# Side-chain replacements in a minibinder against a bacterial GGDEF domain-containing protein

The target is a bacterial GGDEF domain-containing protein.

Target sequence: MEQLKASIEAEIKTGRIGTPVFLRCFYQVNQQFTDRGTIETLINLANSWMHSEIEFSHLREDDCQATVLLQFADGESALLSANYLTDAIQKSTIDLHLIGSRGVIYHQCALEYEYV

Starting minibinder sequence: SPNEATVNLEDGTVVHVKVDEDGNFIVTVDVPGKEKVEQTLDKLVDIQEVDGHFFLSDGRFVYVEFKDSKDRDVSVLVRKEGDEWKAVVFVRN

The two are predicted to dock like this:
Amino acid sequence: MEQLKASIEAEIKTGRIGTPVFLRCFYQVNQQFTDRGTIETLINLANSWMHSEIEFSHLREDDCQATVLLQFADGESALLSANYLTDAIQKSTIDLHLIGSRGVIYHQCALEYEYV
Amino acid sequence: SPNEATVNLEDGTVVHVKVDEDGNFIVTVDVPGKEKVEQTLDKLVDIQEVDGHFFLSDGRFVYVEFKDSKDRDVSVLVRKEGDEWKAVVFVRN
């Protein structure tokens, strides 16, 4: 997580995408390896990349997933989802699009190994 | 048109967004070879999931996720900036 956070921060600082506008982040979590606050982790990532403060948050959740819409004061938004995997075969992954005023960052990585 | 936008994707998928009289978004996703999906999204905040499609509005934009005709994950963000509609399309393999 920290390396991902720093990597995206560095790319934002290059100015390639301009100003961040919209973040979509999807975290598939294998519960065997995660001792979390998973949605809070995603909220912290969004805060680190956006320019203004969270003005409103809207949470929808059930037993298997949580989704948060964040509305930032300067008009940016983030849609953050965590899906809690119950199948031990599936690996944890994080997938994001960060849309800026001039470009897009796409990033996908596996955070845990697959069980077979 | 100032009250509607059409986004044509390379696989022939059409995403259509219309603003109704109350300011709500009427969003249609028409993927070749699949049933057309249409949802009305509340102008304040709305999140809906229908037939494998994910629809989101926060009153300023419409965001949809779906699988295209090649079974790829597609994200479309549509918003009105002044008198123009702008769309960002992202396709994942």
């Amino acid at each position: 997580m920290e390396q991902l956070k720093a990597s995206i921060e560095a790319e934002i600082k290059t100015g390639r995408i301009g100003t961040p506008v919209f973040l979509r982040c999807f975290y598939q979590v294998n519960q065997q390896f995660t001792d979390r606050g998973t949605i809070e982790t995603l909220i912290n990532l969004a805060n680190s990349w956006m320019h203004s403060e969270i003005e409103f948050s809207h949470l929808r959740e059930d037993d298997c997933q949580a989704t948060v819409l964040l509305q930032f004061a300067d008009g940016e938004s983030a849609l953050l989802s965590a899906n809690y995997l119950t199948d031990a075969i599936q690996k944890s992954t994080i997938d994001l699009h960060l849309i800026g005023s001039r470009g897009v960052i796409y990033h996908q990585c596996a955070l845990e190994y697959e069980y077979v | 048109s100032p009250n509607e936008a059409t986004v044509n994707l390379e696989d022939g998928t059409v995403v259509h967004v219309k603003v109704d009289e109350d300011g709500n978004f009427i969003v249609t996703v028409d993927v070749p070879g699949k049933e057309k999906v249409e949802q009305t999204l509340d102008k304040l905040v709305d999140i809906q999931e229908v037939d494998g499609h994910f629809f989101l509005s926060d009153g300023r934009f419409v965001y949809v996720e779906f699988k295209d005709s090649k079974d790829r994950d597609v994200s479309v963000l549509v918003r009105k900036e002044g008198d123009e509609w702008k769309a960002v399309v992202f396709v994942r393999n």

All structures and outcomes here come from computational predictions of the interface, not from measurements.

1. What does p.Glu65Met do on strand 7 of the binder? The design ranks worse than its parent, the starting sequence. Glu65 forms a salt bridge with target Arg24, which neutral methionine cannot replace. The variant has no reliable pose, so the lost charge pairing is an inferred cause.

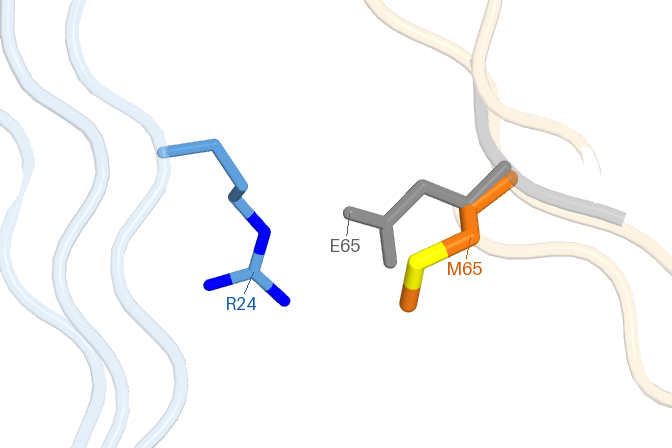
The p.Glu65Met replacement beside target Arg24, with the old side chain gray, the new one orange and the target blue. Only one of the repeated predictions is pictured each time, with dashes for its possible hydrogen bonds; the text follows the consensus of the predictions, so the two can differ.

2. How does leucine fare at the same position, in p.Glu65Leu? It is predicted to weaken binding, and no dependable complex emerges. Like methionine, leucine offers target Arg24 a hydrophobic group where the parent offers a carboxylate, which suggests that the charge matters. Glu65 stays.

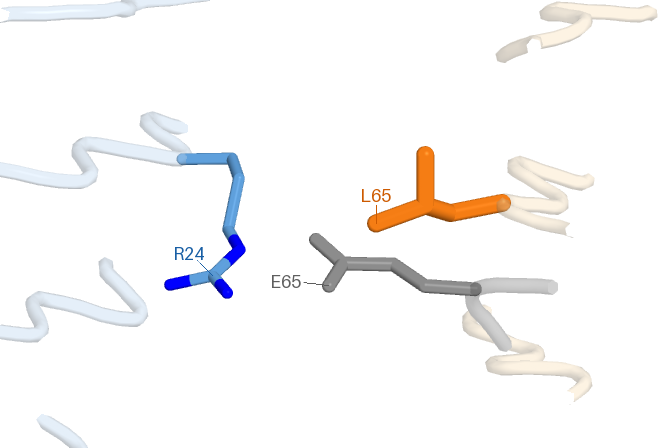
The p.Glu65Leu replacement with target Arg24.

3. What happens with p.Phe90Asp on strand 9? The modelled interface improves, and this design becomes the parent. Phe90 lies against target His97, Val104 and Tyr106, whereas Asp90 touches only Val104. Other contacts rearrange, with binder Tyr63 trading target Leu79 for Ile99 and binder Phe61 reaching target Val21. Removing the bulky ring may let the rest of the sheet settle better.

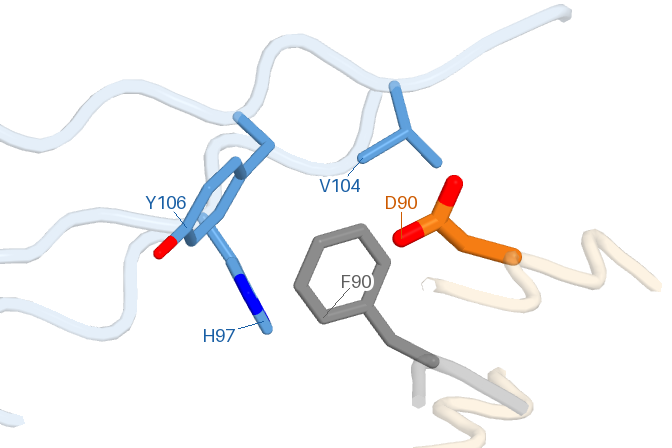
The p.Phe90Asp replacement with target His97, Val104 and Tyr106.

4. What comes of pairing p.Leu56Arg on strand 6 with p.Tyr63Trp on strand 7? The pair ranks worse and is dropped. In the parent, Leu56 touches target Phe22 and Leu79, while Tyr63 meets target Phe22 and Ile99. A charge or a larger ring could disturb this hydrophobic patch, but the variant's placement is uncertain and the effects cannot be separated.

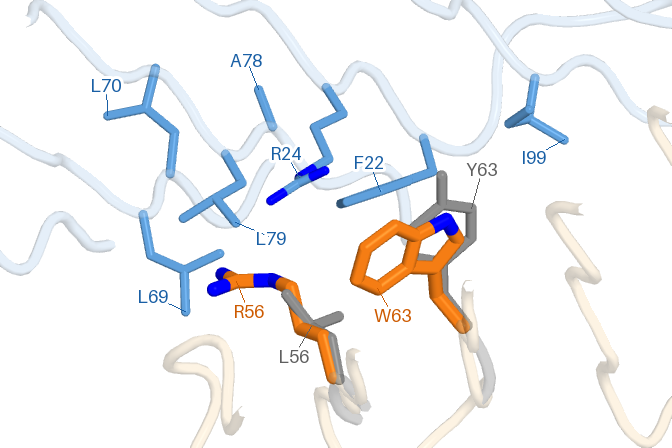
The p.Leu56Arg and p.Tyr63Trp variant laid onto the parent's pose, with target residues including Phe22, Leu69, Leu79 and Ile99.

5. How does strand 7 respond to p.Phe61Asp? The modelled interface deteriorates sharply, so Phe61 stays. Its ring rests against target Val21, Phe22 and Ser77, and the variant yields no trustworthy arrangement. A short, negatively charged side chain is probably a poor cover for this largely nonpolar spot.

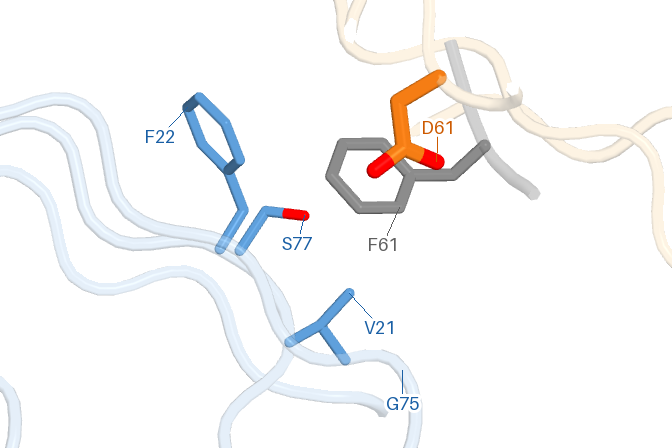
The p.Phe61Asp replacement with target Val21, Phe22, Gly75 and Ser77.

6. What is the effect of p.Arg92Ile in a binder loop? This design ranks far worse and is set aside. Arg92 forms a salt bridge with target Asp95 and hydrogen bonds with target His97 and Tyr106, also lying against the latter. An isoleucine side chain can make none of those polar links, a plausible explanation, although the variant cannot be placed with confidence.

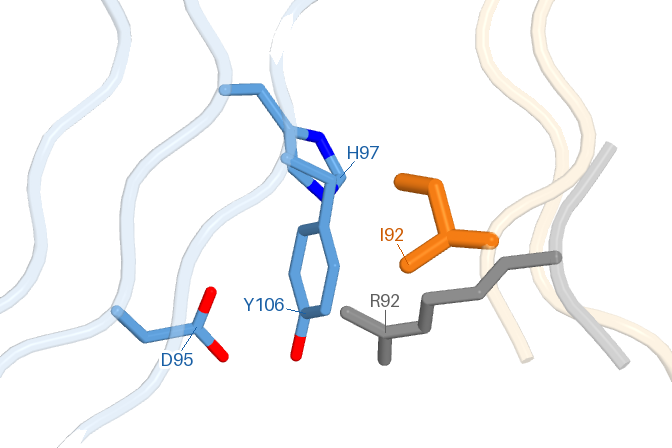
The p.Arg92Ile variant laid onto the parent's pose, with target Asp95, His97 and Tyr106.

7. What about a small, neutral residue on strand 7, as in p.Phe61Ser? Binding is predicted to weaken, though less than with aspartate, and the parent stands. The pose is unresolved, but serine seems too short to replace the ring's contacts with target Val21 and Phe22.

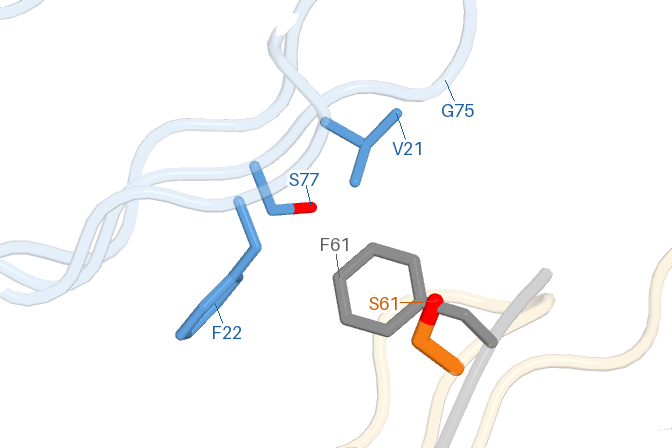
The p.Phe61Ser replacement with target Val21, Phe22, Gly75 and Ser77.

8. Where does p.Ile47Val, on strand 5, leave the design? It ranks worse, and Ile47 is retained. Isoleucine only grazes target Leu69 and Leu79, and the valine variant, one carbon smaller, has no convincing pose. Such faint contacts do not explain the result.

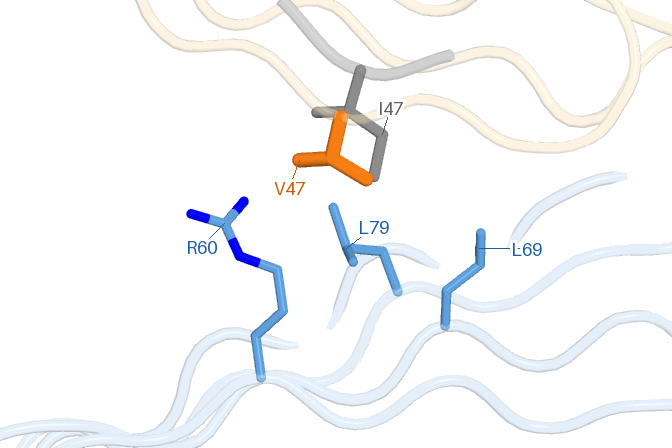
The p.Ile47Val replacement with target Arg60, Leu69 and Leu79.

9. How do p.Phe54Leu on strand 6 and p.Glu65Gln on strand 7 perform together? The modelled interface deteriorates, and neither is kept. Phe54 touches target Arg24 and Leu79, while Glu65 lies against the same arginine and pairs with its charge. Losing either the ring or the negative charge could be responsible, and the variant's geometry is too uncertain to say more.

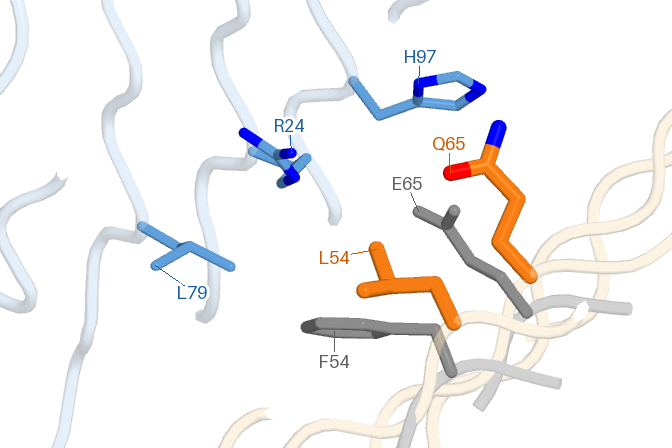
The p.Phe54Leu and p.Glu65Gln replacements with target Arg24, Leu79 and His97.

10. What follows from p.Val88Met on strand 9? It is predicted to weaken binding greatly, so valine remains. Val88 sits against target Ile99 and Gly103. Compact, branched valine suits a strand, and the longer methionine may not fit here, though there is no reliable model of the variant to confirm crowding.

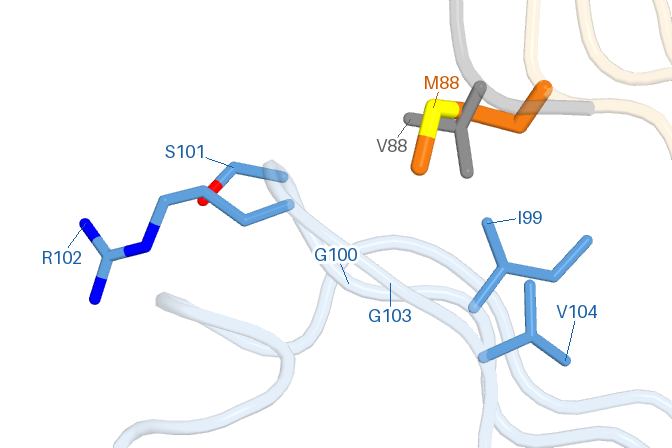
The p.Val88Met replacement with the target stretch from Ile99 to Val104.

11. How does a positive charge on strand 7, from p.Phe61Lys, compare? The design ranks about the same, and the parent is unchanged. Lys61 keeps the contact with target Val21, loses Phe22, and forms hydrogen bonds with target Ser77 and the Gly75 backbone. Its long carbon chain and polar tip may compensate for the ring in a way that aspartate and serine cannot.

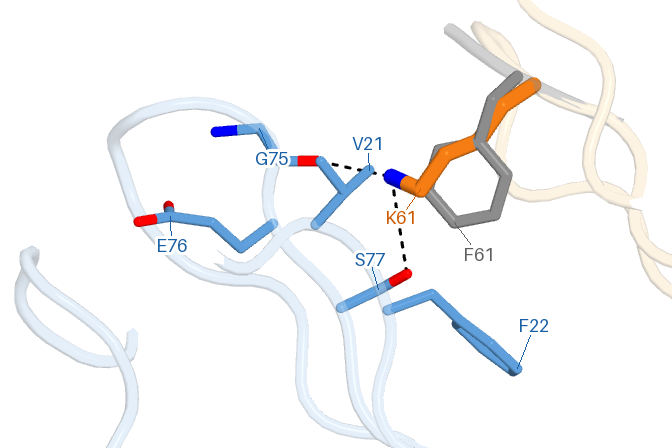
The p.Phe61Lys replacement with target Val21, Phe22, Gly75, Glu76 and Ser77.

12. What does p.Leu56Phe do on strand 6? The design ranks better and takes over as parent. Leu56 contacts target Phe22 and Leu79, whereas Phe56 contacts Phe22 and Leu69. The broader ring probably fills this hydrophobic surface more fully, even though binder Leu77 loses touch with target Phe22 and binder Glu65 fits less closely against target Arg24.

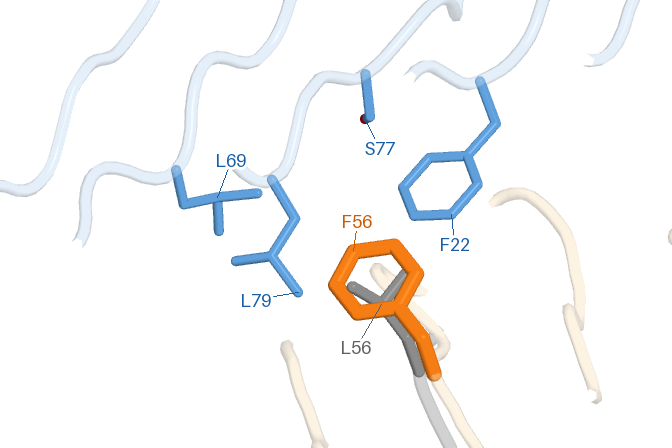
The p.Leu56Phe replacement with target Phe22, Leu69, Ser77 and Leu79.

13. How does p.Leu77His fare on strand 8? The modelled interface deteriorates markedly, and leucine stays. Leu77 touches target Val21 and Ile99, while His77 meets Phe22 and Ile99 in a shifted pose. Binder Phe61 and Arg79 also lose target Val21. Despite new polar links elsewhere, a polar ring appears ill suited to this hydrophobic patch.

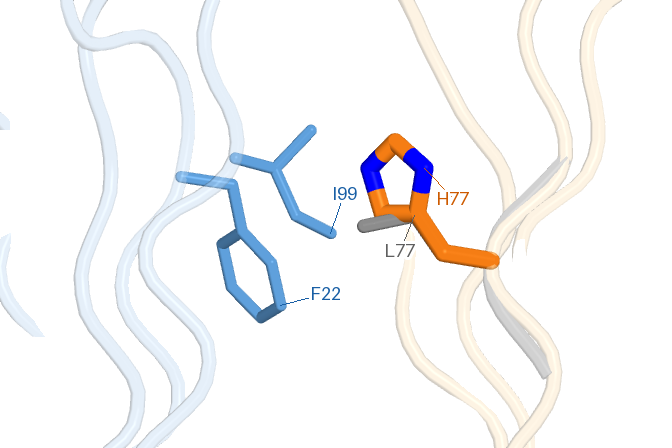
The p.Leu77His replacement with target Phe22 and Ile99, the parent binder laid onto the new pose.

14. What happens when p.Asp90Phe restores the starting residue on strand 9? The design ranks worse, so Asp90 is carried forward. Aspartate touches only target Val104, and the ring regains His97 and Tyr106. However, binder Arg60 loses its hydrogen bond to the target Phe72 backbone, and binder Val88 loses target Ser101. As in design 3, bulk here seems to cost a better fit elsewhere.

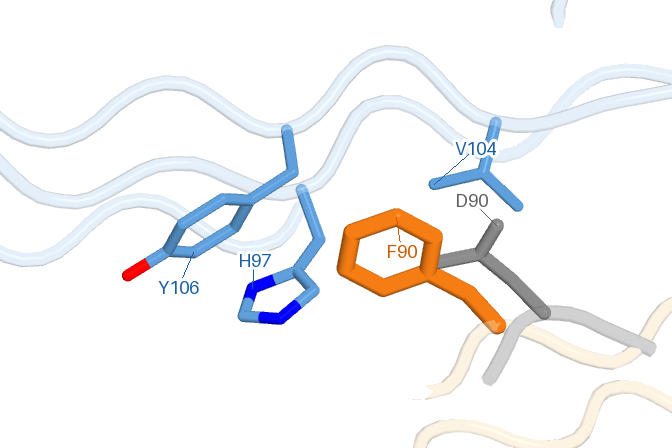
The p.Asp90Phe replacement with target His97, Val104 and Tyr106.

15. What comes of combining p.Val45Glu in a loop with p.Phe61Leu on strand 7? Together they are predicted to strengthen binding, and both enter the parent. Glu45 keeps valine's contact with target Leu69, adding a hydrogen bond to target His58 and a salt bridge with target Arg60. Leu61 retains target Phe22 but gives up Val21 and Ser77, while binder Asp58 and Arg60 gain contacts with target Gln71. The new polar links may help, but neither replacement can be credited alone.

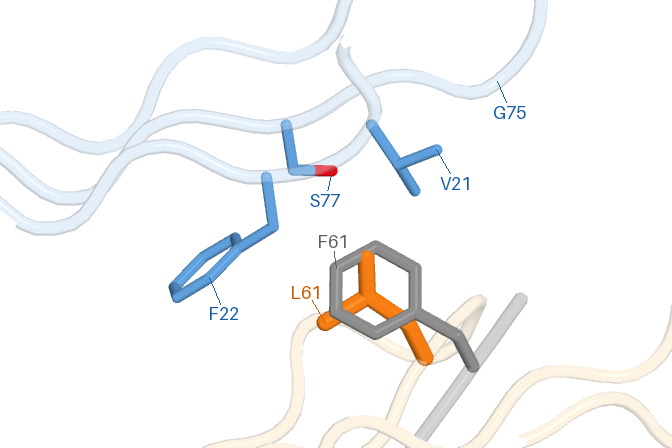
The p.Phe61Leu replacement with target Val21, Phe22, Gly75 and Ser77.

16. How does strand 5 respond to p.Ile47Tyr? The modelled interface improves, making this design the parent. Both side chains touch target Leu79, so the local contact does not explain the gain. Farther away, binder Tyr63 and Glu65 gain hydrogen bonds to target His97, and binder Asp90 to target Tyr106, while some contacts lapse, including binder Phe54 with target Leu79. The larger residue may adjust how the sheet sits.

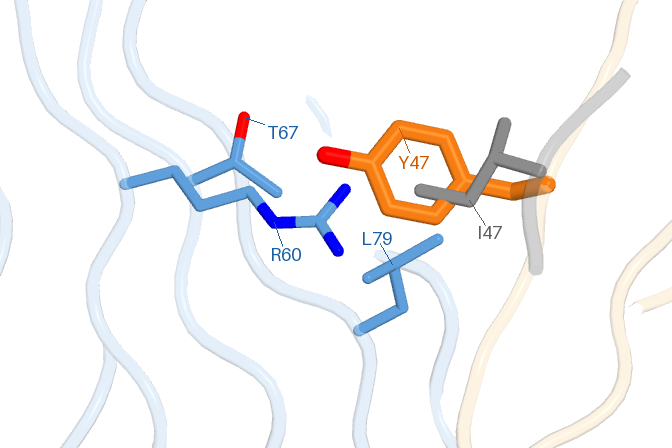
The p.Ile47Tyr replacement with target Arg60, Thr67 and Leu79.

17. What is the effect of p.Asp58Val in the loop after strand 6? The design ranks far worse and is dropped. Asp58 touches target Leu69 and Gln71, forms side-chain hydrogen bonds with Gln71 and Ser77, and has a backbone hydrogen bond with Gln71. Valine merely rests against Gln71, and neighbouring binder Arg60 loses its links to target Gln71 and Phe72. Disruption of this polar network is the likely cause.

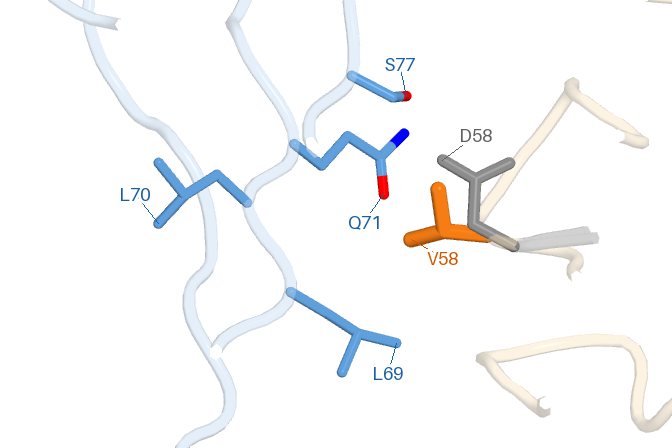
The p.Asp58Val replacement with target Leu69, Leu70, Gln71 and Ser77.

18. How does proline do there, in p.Asp58Pro? It is predicted to weaken binding substantially, and Asp58 stays. Pro58 touches target Leu69 and Ser77 and preserves the backbone hydrogen bond with Gln71, but the side-chain hydrogen bonds disappear. Valine and proline share that loss, which points to the carboxylate as the important feature.

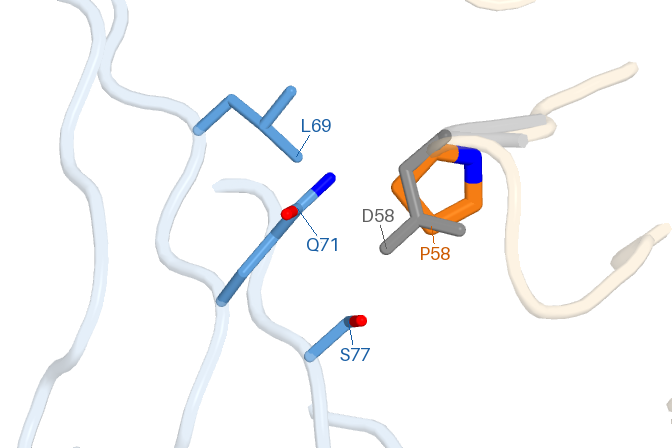
The p.Asp58Pro replacement with target Leu69, Gln71 and Ser77.

19. What happens when p.Asp90Gly removes a side chain from strand 9? The ranking is essentially unchanged, and the parent is kept. Asp90 touches target Val104 and Tyr106 and hydrogen-bonds to the latter. Gly90 has a backbone hydrogen bond with Tyr106, and binder Arg92 gains a salt bridge with target Asp95. This suggests that aspartate's earlier benefit owes more to removing phenylalanine than to adding charge.

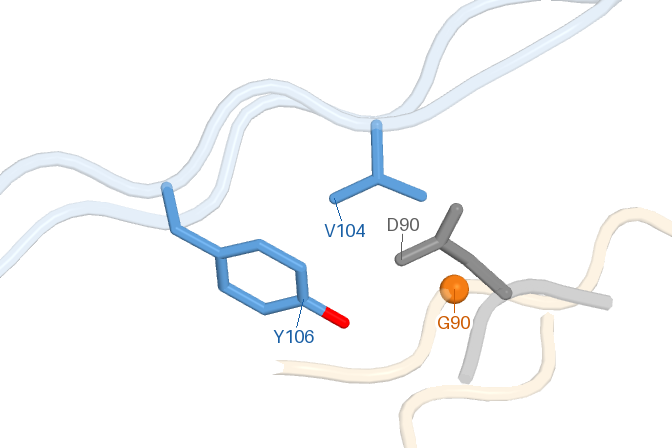
The p.Asp90Gly replacement with target Val104 and Tyr106.

The best of the series is design 16, which carries p.Val45Glu, p.Ile47Tyr, p.Leu56Phe, p.Phe61Leu and p.Phe90Asp. It ranks far better than the start, and its interface is predicted with confidence.

Final minibinder sequence: SPNEATVNLEDGTVVHVKVDEDGNFIVTVDVPGKEKVEQTLDKLEDYQEVDGHFFFSDGRLVYVEFKDSKDRDVSVLVRKEGDEWKAVVDVRN

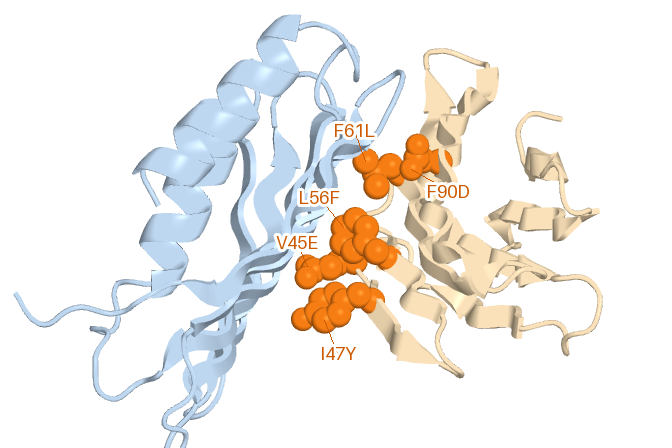
The whole final complex, with the target pale blue, the binder pale orange and the side chains that differ from the start as orange spheres.

Against this target, the predictions favor a binder sheet that lays hydrophobic side chains over target Val21, Phe22, Leu69, Leu79 and Ile99. On the binder, that means aromatic rings at 47 and 56, leucine at 77 and compact valine at 88. Binder Phe54 and Tyr63 also line this face, though neither is varied alone. Position 61 accepts phenylalanine or lysine, and leucine in the company of Glu45, suggesting that it needs a substantial nonpolar portion.

Around that patch, the predictions favor matched polar partners: binder Asp58 for target Gln71 and Ser77, binder Glu65 for target Arg24, and binder Arg92 beside target Tyr106. Binder Glu45 reaches target His58, although its salt bridge is absent from the final model. Position 90 does well with a small residue, either aspartate or glycine.

The binder choices to avoid, by these predictions, are hydrophobic replacements at 58, 65 and 92, short polar residues at 61, valine at 47, histidine at 77, methionine at 88 and phenylalanine at 90.